The target is nuclear transport factor 2 from Annelida.

Target sequence: MNPTKPAWELLGEEFVKTYYTTFEHHRDQLIALYSPDAMFTFEEHKAQGQAAIKEILTKLRFGSIQHVVTKVDCQPTSDSGIIVLVTGRLKADNDHPHGFSQTFFIKPCNNSYFICHDIFRLSIHDM

Starting minibinder sequence: MSEKEEMRELIKYLKEVFERLKKRGDGRNDVRVIFIMRLIKRLKKSMGDGNDEFVEFFEEIKK

Predicted structure:
């Protein structure tokens, strides 16, 4: 018997691929994946709403970035959402690779699936 | 409901979203359109239905 992944797992995995491809190559389009009132944490930076999130994303200072996703964990929620945990490494420009984790909560809406919550953290000890 | 029936319902929903995005004139380079088309393809493959000519045609146009 061939194992079959549930639909919500396939959705979460495909969303992750779309997210990082967009982040790496089409960052100006990334904001379209966020709900209008999404909550966003990027290290010490916190924002809510598309305008504030876009400001943080456009101010990131690197010429290139590559993500290597090690694991994607997905869980469906009772309100038709999907919690997605991403674990991996990233390399900005010529820096050494850094570990990271990122959590998405995505929900369906009339126009697609949207990020309602996004928490990004580099895997380094906080001093 | 079986996993295949759940996937068919999701695909039906995703096709409706795709049509709304096209009607608004967002175009096929819209990241949301690309996501939806790739997800539909992946769901159909998981169900063993093979490639949908509609989805493959759209993906060829994107290349």
């Amino acid at each position: 018997m061939n194992p079959t992944k549930p639909a919500w797992e396939l959705l979460g995995e495909e969303f992750v691929k779309t997210y990082y491809t967009t982040f790496e190559h089409h960052r100006d389009q990334l904001i379209a994946l966020y709900s209008p009132d999404a909550m966003f944490t990027f290290e010490e930076h916190k924002a809510q709403g598309q305008a504030a999130i876009k400001e943080i994303l456009t101010k990131l200072r690197f010429g290139s970035i590559q993500h290597v996703v090690t694991k994607v964990d997905c869980q469906p929620t009772s309100d038709s959402g999907i919690i997605v945990l991403v674990t991996g490494r990233l390399k900005a420009d010529n820096d050494h690779p850094h570990g990271f984790s990122q959590t998405f909560f995505i929900k369906p809406c009339n126009n697609s699936y949207f990020i309602c919550h996004d928490i990004f953290r580099l895997s380094i000890h906080d001093m | 409901m079986s996993e295949k029936e759940e996937m068919r319902e999701l695909i039906k929903y995703l096709k409706e979203v795709f049509e709304r995005l096209k009607k608004r004139g967002d175009g096929r380079n819209d990241v949301r359109v690309i996501f939806i088309m790739r997800l539909i393809k992946r769901l159909k493959k998981s169900m063993g239905d093979g490639n949908d000519e509609f989805v493959e045609f759209f993906e060829e146009i994107k290349k």

All structures and effects on binding described here are inferred by computation, and none has been measured.

The first design, L10N+F35S+R38Y, changes binder residues that rest on the target's Tyr113 (Leu10), on its Leu11, Glu14, Phe15 and Thr18 (Phe35), and on its Glu14 (Arg38). Predicted affinity is lower, and the starting sequence remains the working design. No reliable complex emerges, perhaps because small polar side chains cannot cover this largely hydrophobic surface.

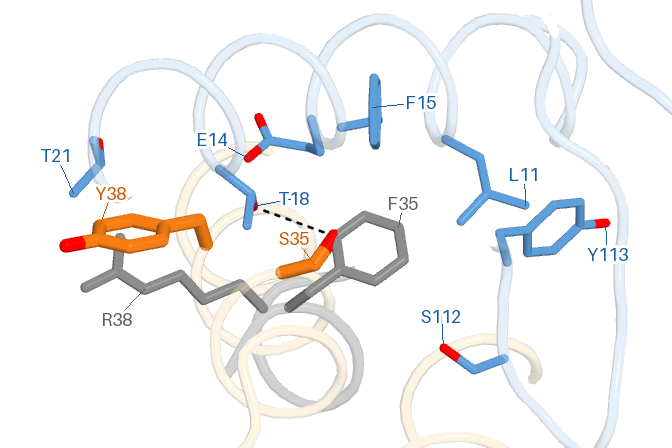
F35S and R38Y near target Leu11, Glu14, Phe15 and Thr18, with old side chains gray, new ones orange and target residues blue. Dashes in these pictures mark polar contacts in a single prediction; the text counts only contacts that most of the models share.

In K4R+V17M+R28E, only the binder's Val17 starts with steady contacts, against target Asn111 and Ser112. The combination is expected to enhance affinity and becomes the working design. Met17 keeps both partners and also reaches target Pro108 and Tyr113, while Arg4 and Glu28 make no lasting contact. The longer, flexible side chain is a plausible, though not isolated, cause.

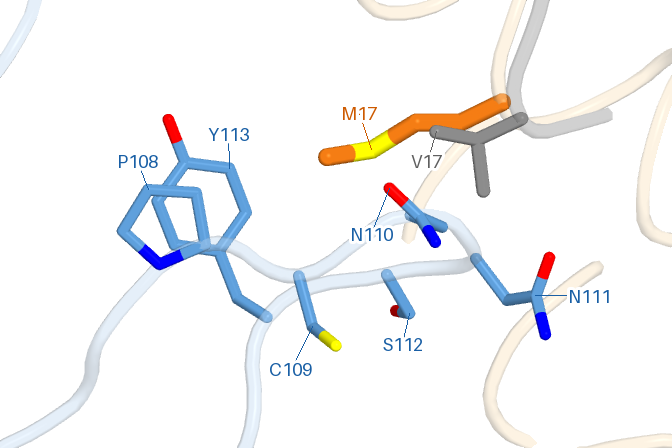
V17M beside target Pro108, Asn111, Ser112 and Tyr113.

L10E+R24N+F35Y+R38M returns to the binder's Phe35, which now also meets target Tyr113, and Arg38, on Glu14. Binder Leu10 grazes target Ala7, Leu11 and Tyr113, and Arg24 grazes Asn111. The calculation strongly disfavors this design. Its placement is uncertain, but a carboxylate and a hydroxyl may be costly to bury among nonpolar groups.

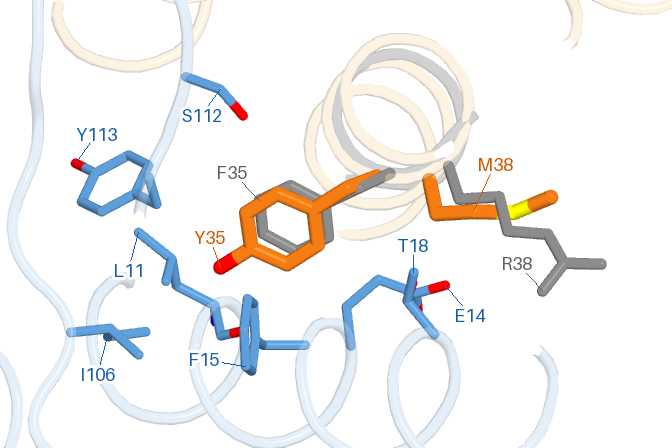
F35Y and R38M, overlaid on the earlier pose, near target Leu11, Glu14, Phe15 and Thr18.

M7A+L39A+M47A shortens the binder's Met7, which lies on target Ala7, Leu39, which lies on Leu11 and Glu14, and Met47, which has no steady partner. This is predicted to be harmful. The alanines at 7 and 39 only brush their former neighbors, and binder Asn29 and Val31 lose backbone hydrogen bonds to target Gln29. Reduced packing may be responsible, though no single position can be blamed.

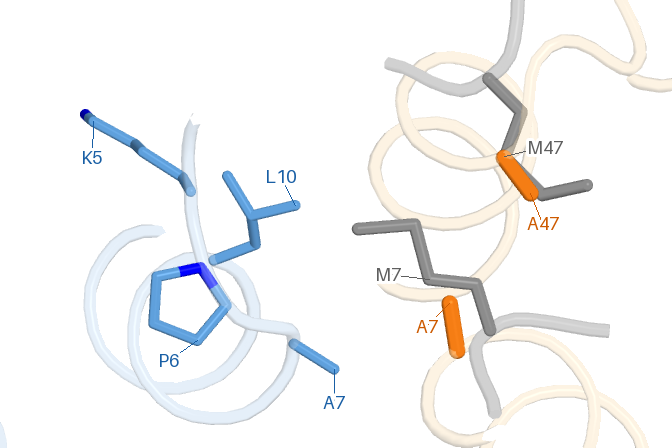
M7A and M47A near target Lys5, Pro6, Ala7 and Leu10.

R20E+R32Q+L39I alters the binder's Arg20, hydrogen-bonded to the backbone of target Asn110, Arg32, lying against Ser112 and Phe114, and Leu39 again. Predicted affinity is much lower. No dependable pose is found; one possibility is that glutamine is too short to cover the surface that Arg32 spans.

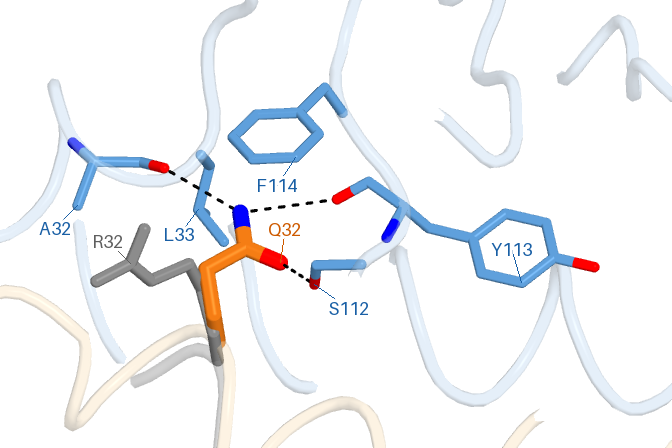
R32Q near target Ala32, Leu33, Ser112 and Phe114.

R24N+R32Y+F35W replaces the binder's Arg24, at the edge of target Asn111, and puts large rings in place of Arg32, on Ser112 and Phe114, and Phe35, on the patch around Phe15. It is expected to hurt badly. The binder has no well-defined position, and the bulkier rings may simply not fit.

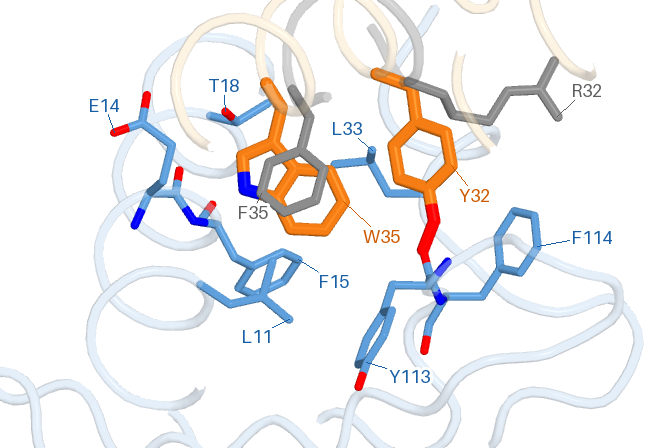
F35W and R32Y near target Phe15, Thr18, Leu33 and Phe114.

R20K+R38M+R42F+S46K involves the binder's Arg42, which forms salt bridges with target Glu13 and Glu14 and rests on Leu10, although close to the positive Lys5 and Lys17. Binder Arg20 bonds to target Asn110, Arg38 lies on Glu14, and Ser46 skims Lys5 and Leu10. A large reduction in affinity is predicted. The complex is unresolved, possibly because positive charge leaves the glutamates and appears beside Lys5.

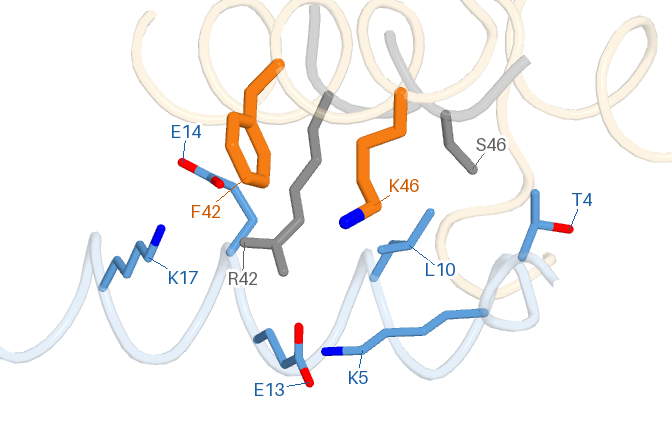
R42F and S46K, overlaid on the earlier pose, near target Lys5, Leu10, Glu13 and Glu14.

R24E+N29G+R42E reverses the charges of binder Arg24, near target Asn111, and Arg42, paired with Glu13 and Glu14. It also replaces Asn29, whose backbone bonds to target Gln29. This design is heavily disfavored by the calculation. No pose can be trusted, but repulsion between the new Glu42 and the target's glutamates is a reasonable inference.

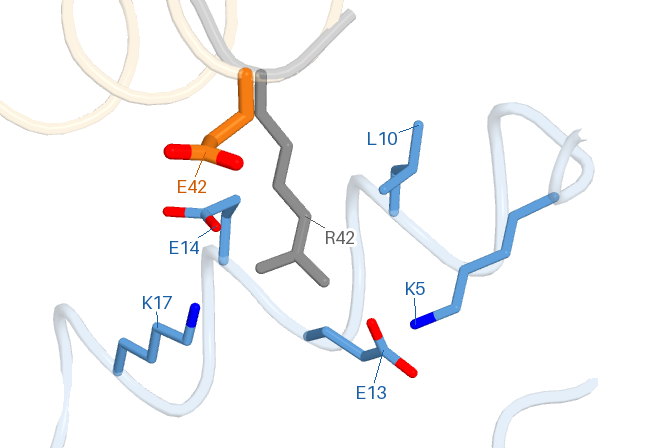
R42E among target Lys5, Glu13, Glu14 and Lys17.

In E3L+L10M+L21Q, the binder's Glu3 has no steady partner, Leu10 lightly touches target Ala7, Leu11 and Tyr113, and Leu21 lies against Asn111. Predicted affinity is much higher, making this the working design. Leu3 settles along target Pro3, Thr4, Lys5 and Pro6, Met10 sits firmly on Ala7 and Leu11, and Gln21 hydrogen-bonds to the Asn111 backbone. Any of these may contribute, since nonpolar chains now cover nonpolar surface and an amide meets a polar loop.

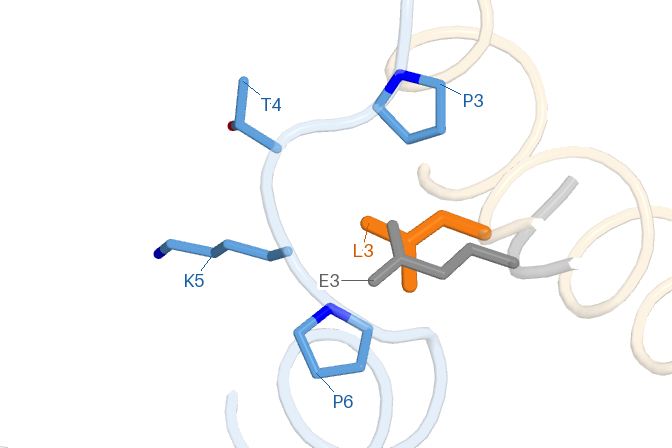
E3L alongside target Pro3, Thr4, Lys5 and Pro6.

D26V+F35N+L39T+L43I changes the binder's Asp26, just touching target Asn111, together with Phe35 on the Phe15 patch, Leu39 on Leu11 and Glu14, and Leu43 on Ala7 and Leu10. It is expected to reduce affinity sharply. Asn35 hydrogen-bonds to target Thr18 but gives up Leu11, Glu14 and Tyr113; Thr39 keeps only Leu11, and Ile43 only Leu10. New hydrogen bonds, including one from binder Glu6 to target Ala7, apparently cannot repay the lost packing.

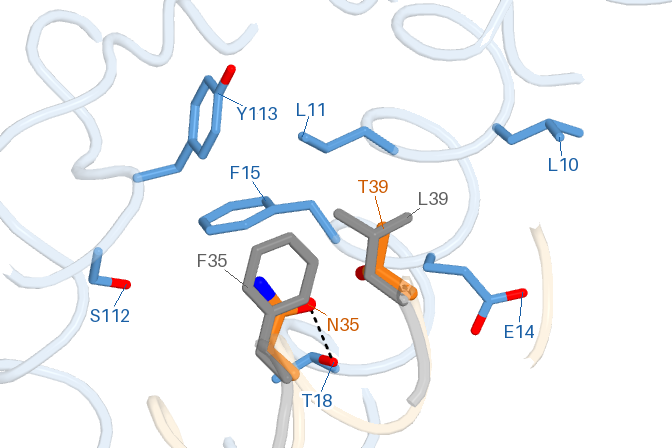
F35N and L39T near target Leu11, Glu14, Phe15 and Thr18.

M7F+R24I+D30E+I36V alters binder Met7, now on target Pro3 and Ala7, and Arg24, now against Asn111. Binder Asp30 and Ile36 merely graze target Gln29 and Ser112, respectively. The set is predicted to be very harmful. Phe7 adds target Lys5, Pro6 and Leu10, yet Ile24 draws back from Asn111 and the backbone bonds to Gln29 disappear. Extra packing at one end may come at the expense of the other.

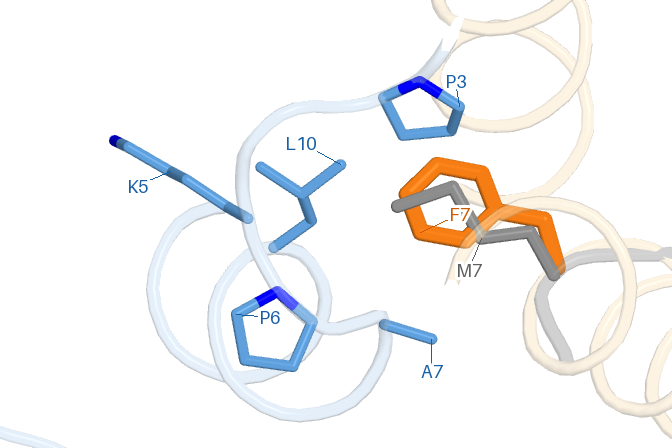
M7F among target Pro3, Lys5, Pro6, Ala7 and Leu10.

K15S+K23R+S46D changes two binder lysines without steady contacts, along with Ser46, which skims the target's N-terminus and Leu10. The calculation disfavors it. Asp46 meets target Pro3 and Leu10 and bonds to the Thr4 backbone, while binder Met17 loses target Pro108 and Arg42 stops packing on Glu14. These mixed contacts do not clearly explain the result.

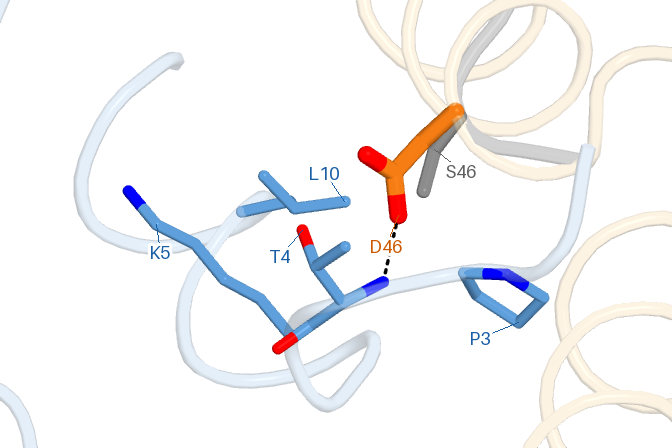
S46D near target Pro3, Thr4, Lys5 and Leu10.

M17G+I36W+S46V+M47I replaces binder Met17, spread over target Pro108, Asn111, Ser112 and Tyr113, and Met47, on Pro3, as well as the lightly engaged Ile36, by Ser112, and Ser46, by the N-terminus. Predicted affinity falls steeply. Trp36 bonds to target Ser112 and binder Tyr13 to Cys109 and Asn111, but Gly17 hardly reaches the target and Gln21 loses its hold on Asn111. Glycine probably leaves a gap and may also destabilize the helix.

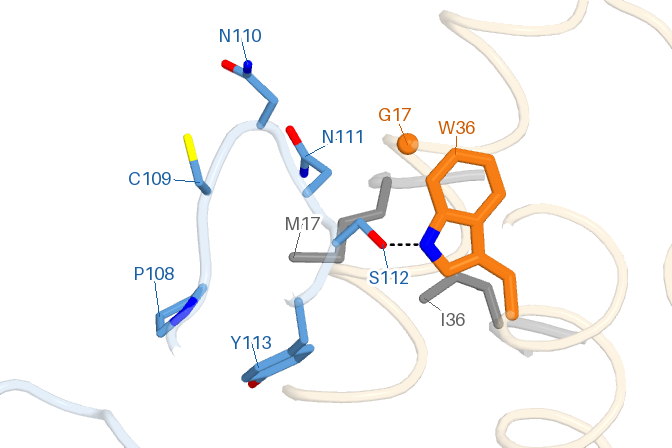
M17G and I36W near target Pro108, Asn111, Ser112 and Tyr113.

N29S+R38V+K45P affects binder Asn29, backbone-bonded to target Gln29, Arg38, on Glu14, and Lys45, which brushes Met1. These changes are expected to hurt considerably. No convincing complex forms in the model; proline may distort the binder's second helix, and valine offers the glutamate no countercharge.

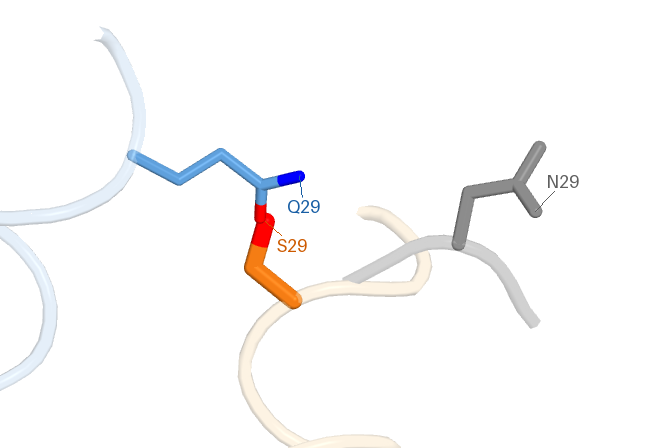
N29S, overlaid on the earlier pose, beside target Gln29.

L3F+M10V+L14Y changes the binder's Leu3, along target Pro3 to Pro6, Met10, on Ala7 and Leu11, and Leu14, at the edge of Tyr113. The design is strongly disfavored by the calculation. Without a reliable pose the cause is uncertain, but valine lacks methionine's reach and the rings may crowd the interface.

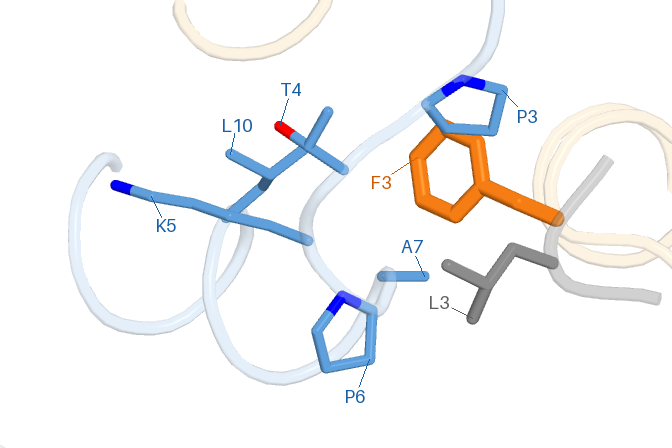
L3F, overlaid on the earlier pose, near target Pro3, Thr4, Lys5 and Pro6.

Y13K+R20A+M37A+L39A replaces binder Tyr13, on target Pro108, Arg20, bonded to Asn110, Met37, with no steady contact, and Leu39, on Leu11 and Glu14. It is predicted to be helpful and becomes the working design. Lys13 and Ala37 have no steady partners, and Ala39 only brushes target Glu14. However, Ala20 sits against target Asn111, binder Gln21 gains a hydrogen bond to Ser112, and Arg24 now bonds to Asn110. A small residue at 20 may let its neighbors engage this loop, as glutamate and lysine perhaps could not. L39A also appeared in a disfavored design, so its own effect is unresolved.

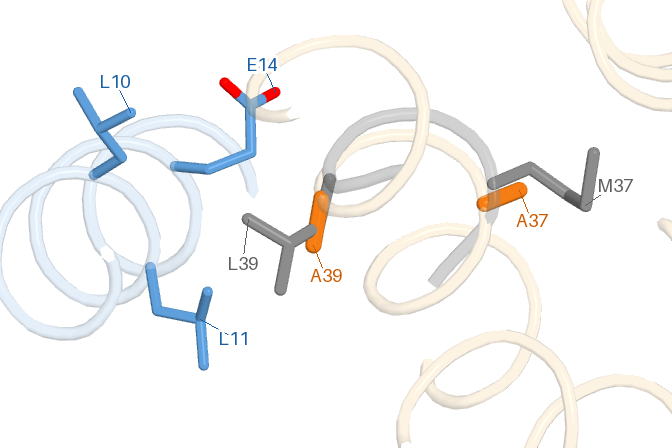
L39A and M37A near target Leu10, Leu11 and Glu14.

F35Y+R42K+S46R alters binder Phe35, on target Glu14, Phe15, Thr18 and Tyr113; Arg42, now on Leu10 and near Lys5, without its salt bridges; and Ser46, skimming the N-terminus. A marked drop in affinity is expected. The pose is indeterminate, but a buried hydroxyl or added positive charge near target Lys5 could be responsible.

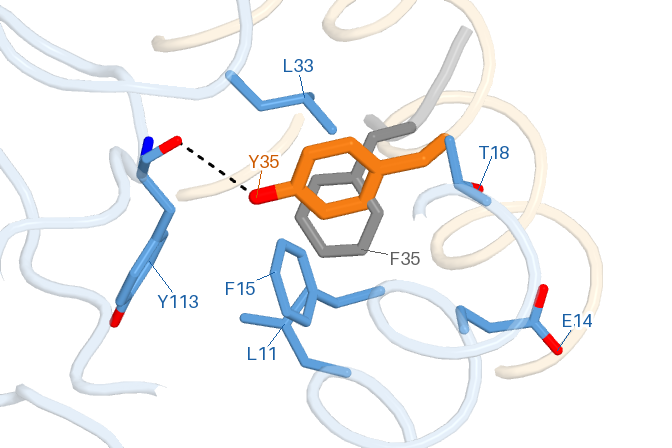
F35Y near target Glu14, Phe15, Thr18 and Tyr113.

The best design overall combines K4R+V17M+R28E, E3L+L10M+L21Q and Y13K+R20A+M37A+L39A. Its interface is confidently modelled, and its predicted affinity is much higher than at the start.

Final sequence: MSLREEMREMIKKLKEMFEAQKKRGDGENDVRVIFIARAIKRLKKSMGDGNDEFVEFFEEIKK

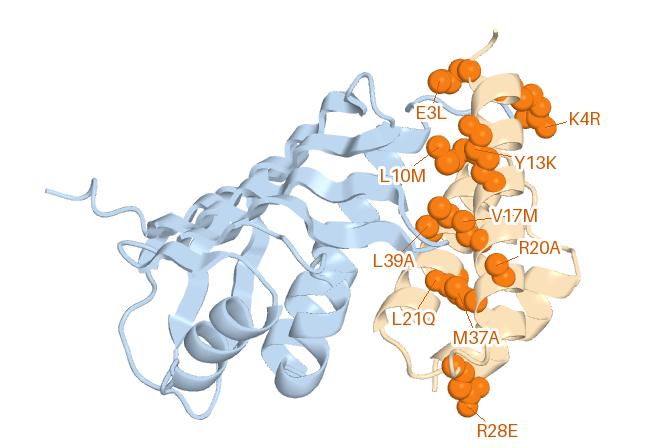
The final complex, with the target pale blue, the binder pale orange and side chains that differ from the start as orange spheres.

For this target, the predictions favor nonpolar, mostly flexible binder side chains over the N-terminus and first helix: Leu3, Met7, Met10, Leu43 and Met47 together cover target Pro3 to Ala7, Leu10 and Leu11. Binder Phe35 covers target Phe15, Thr18 and Tyr113, with Val31 nearby on Thr22 and Leu33, and the long Arg32 on Ser112 and Phe114. Around target Asn110 to Tyr113, the favored arrangement is methionine at binder position 17, a small residue at 20, and hydrogen-bonding Gln21 and Arg24.

The predictions argue against polar or larger replacements for Phe35, short or polar residues at 10, glycine at 17, proline within a helix, enlarging Ser46, and replacing Arg38 or Arg42 near the target's glutamates. Because the changes were always made in groups, these preferences remain inferences about individual positions.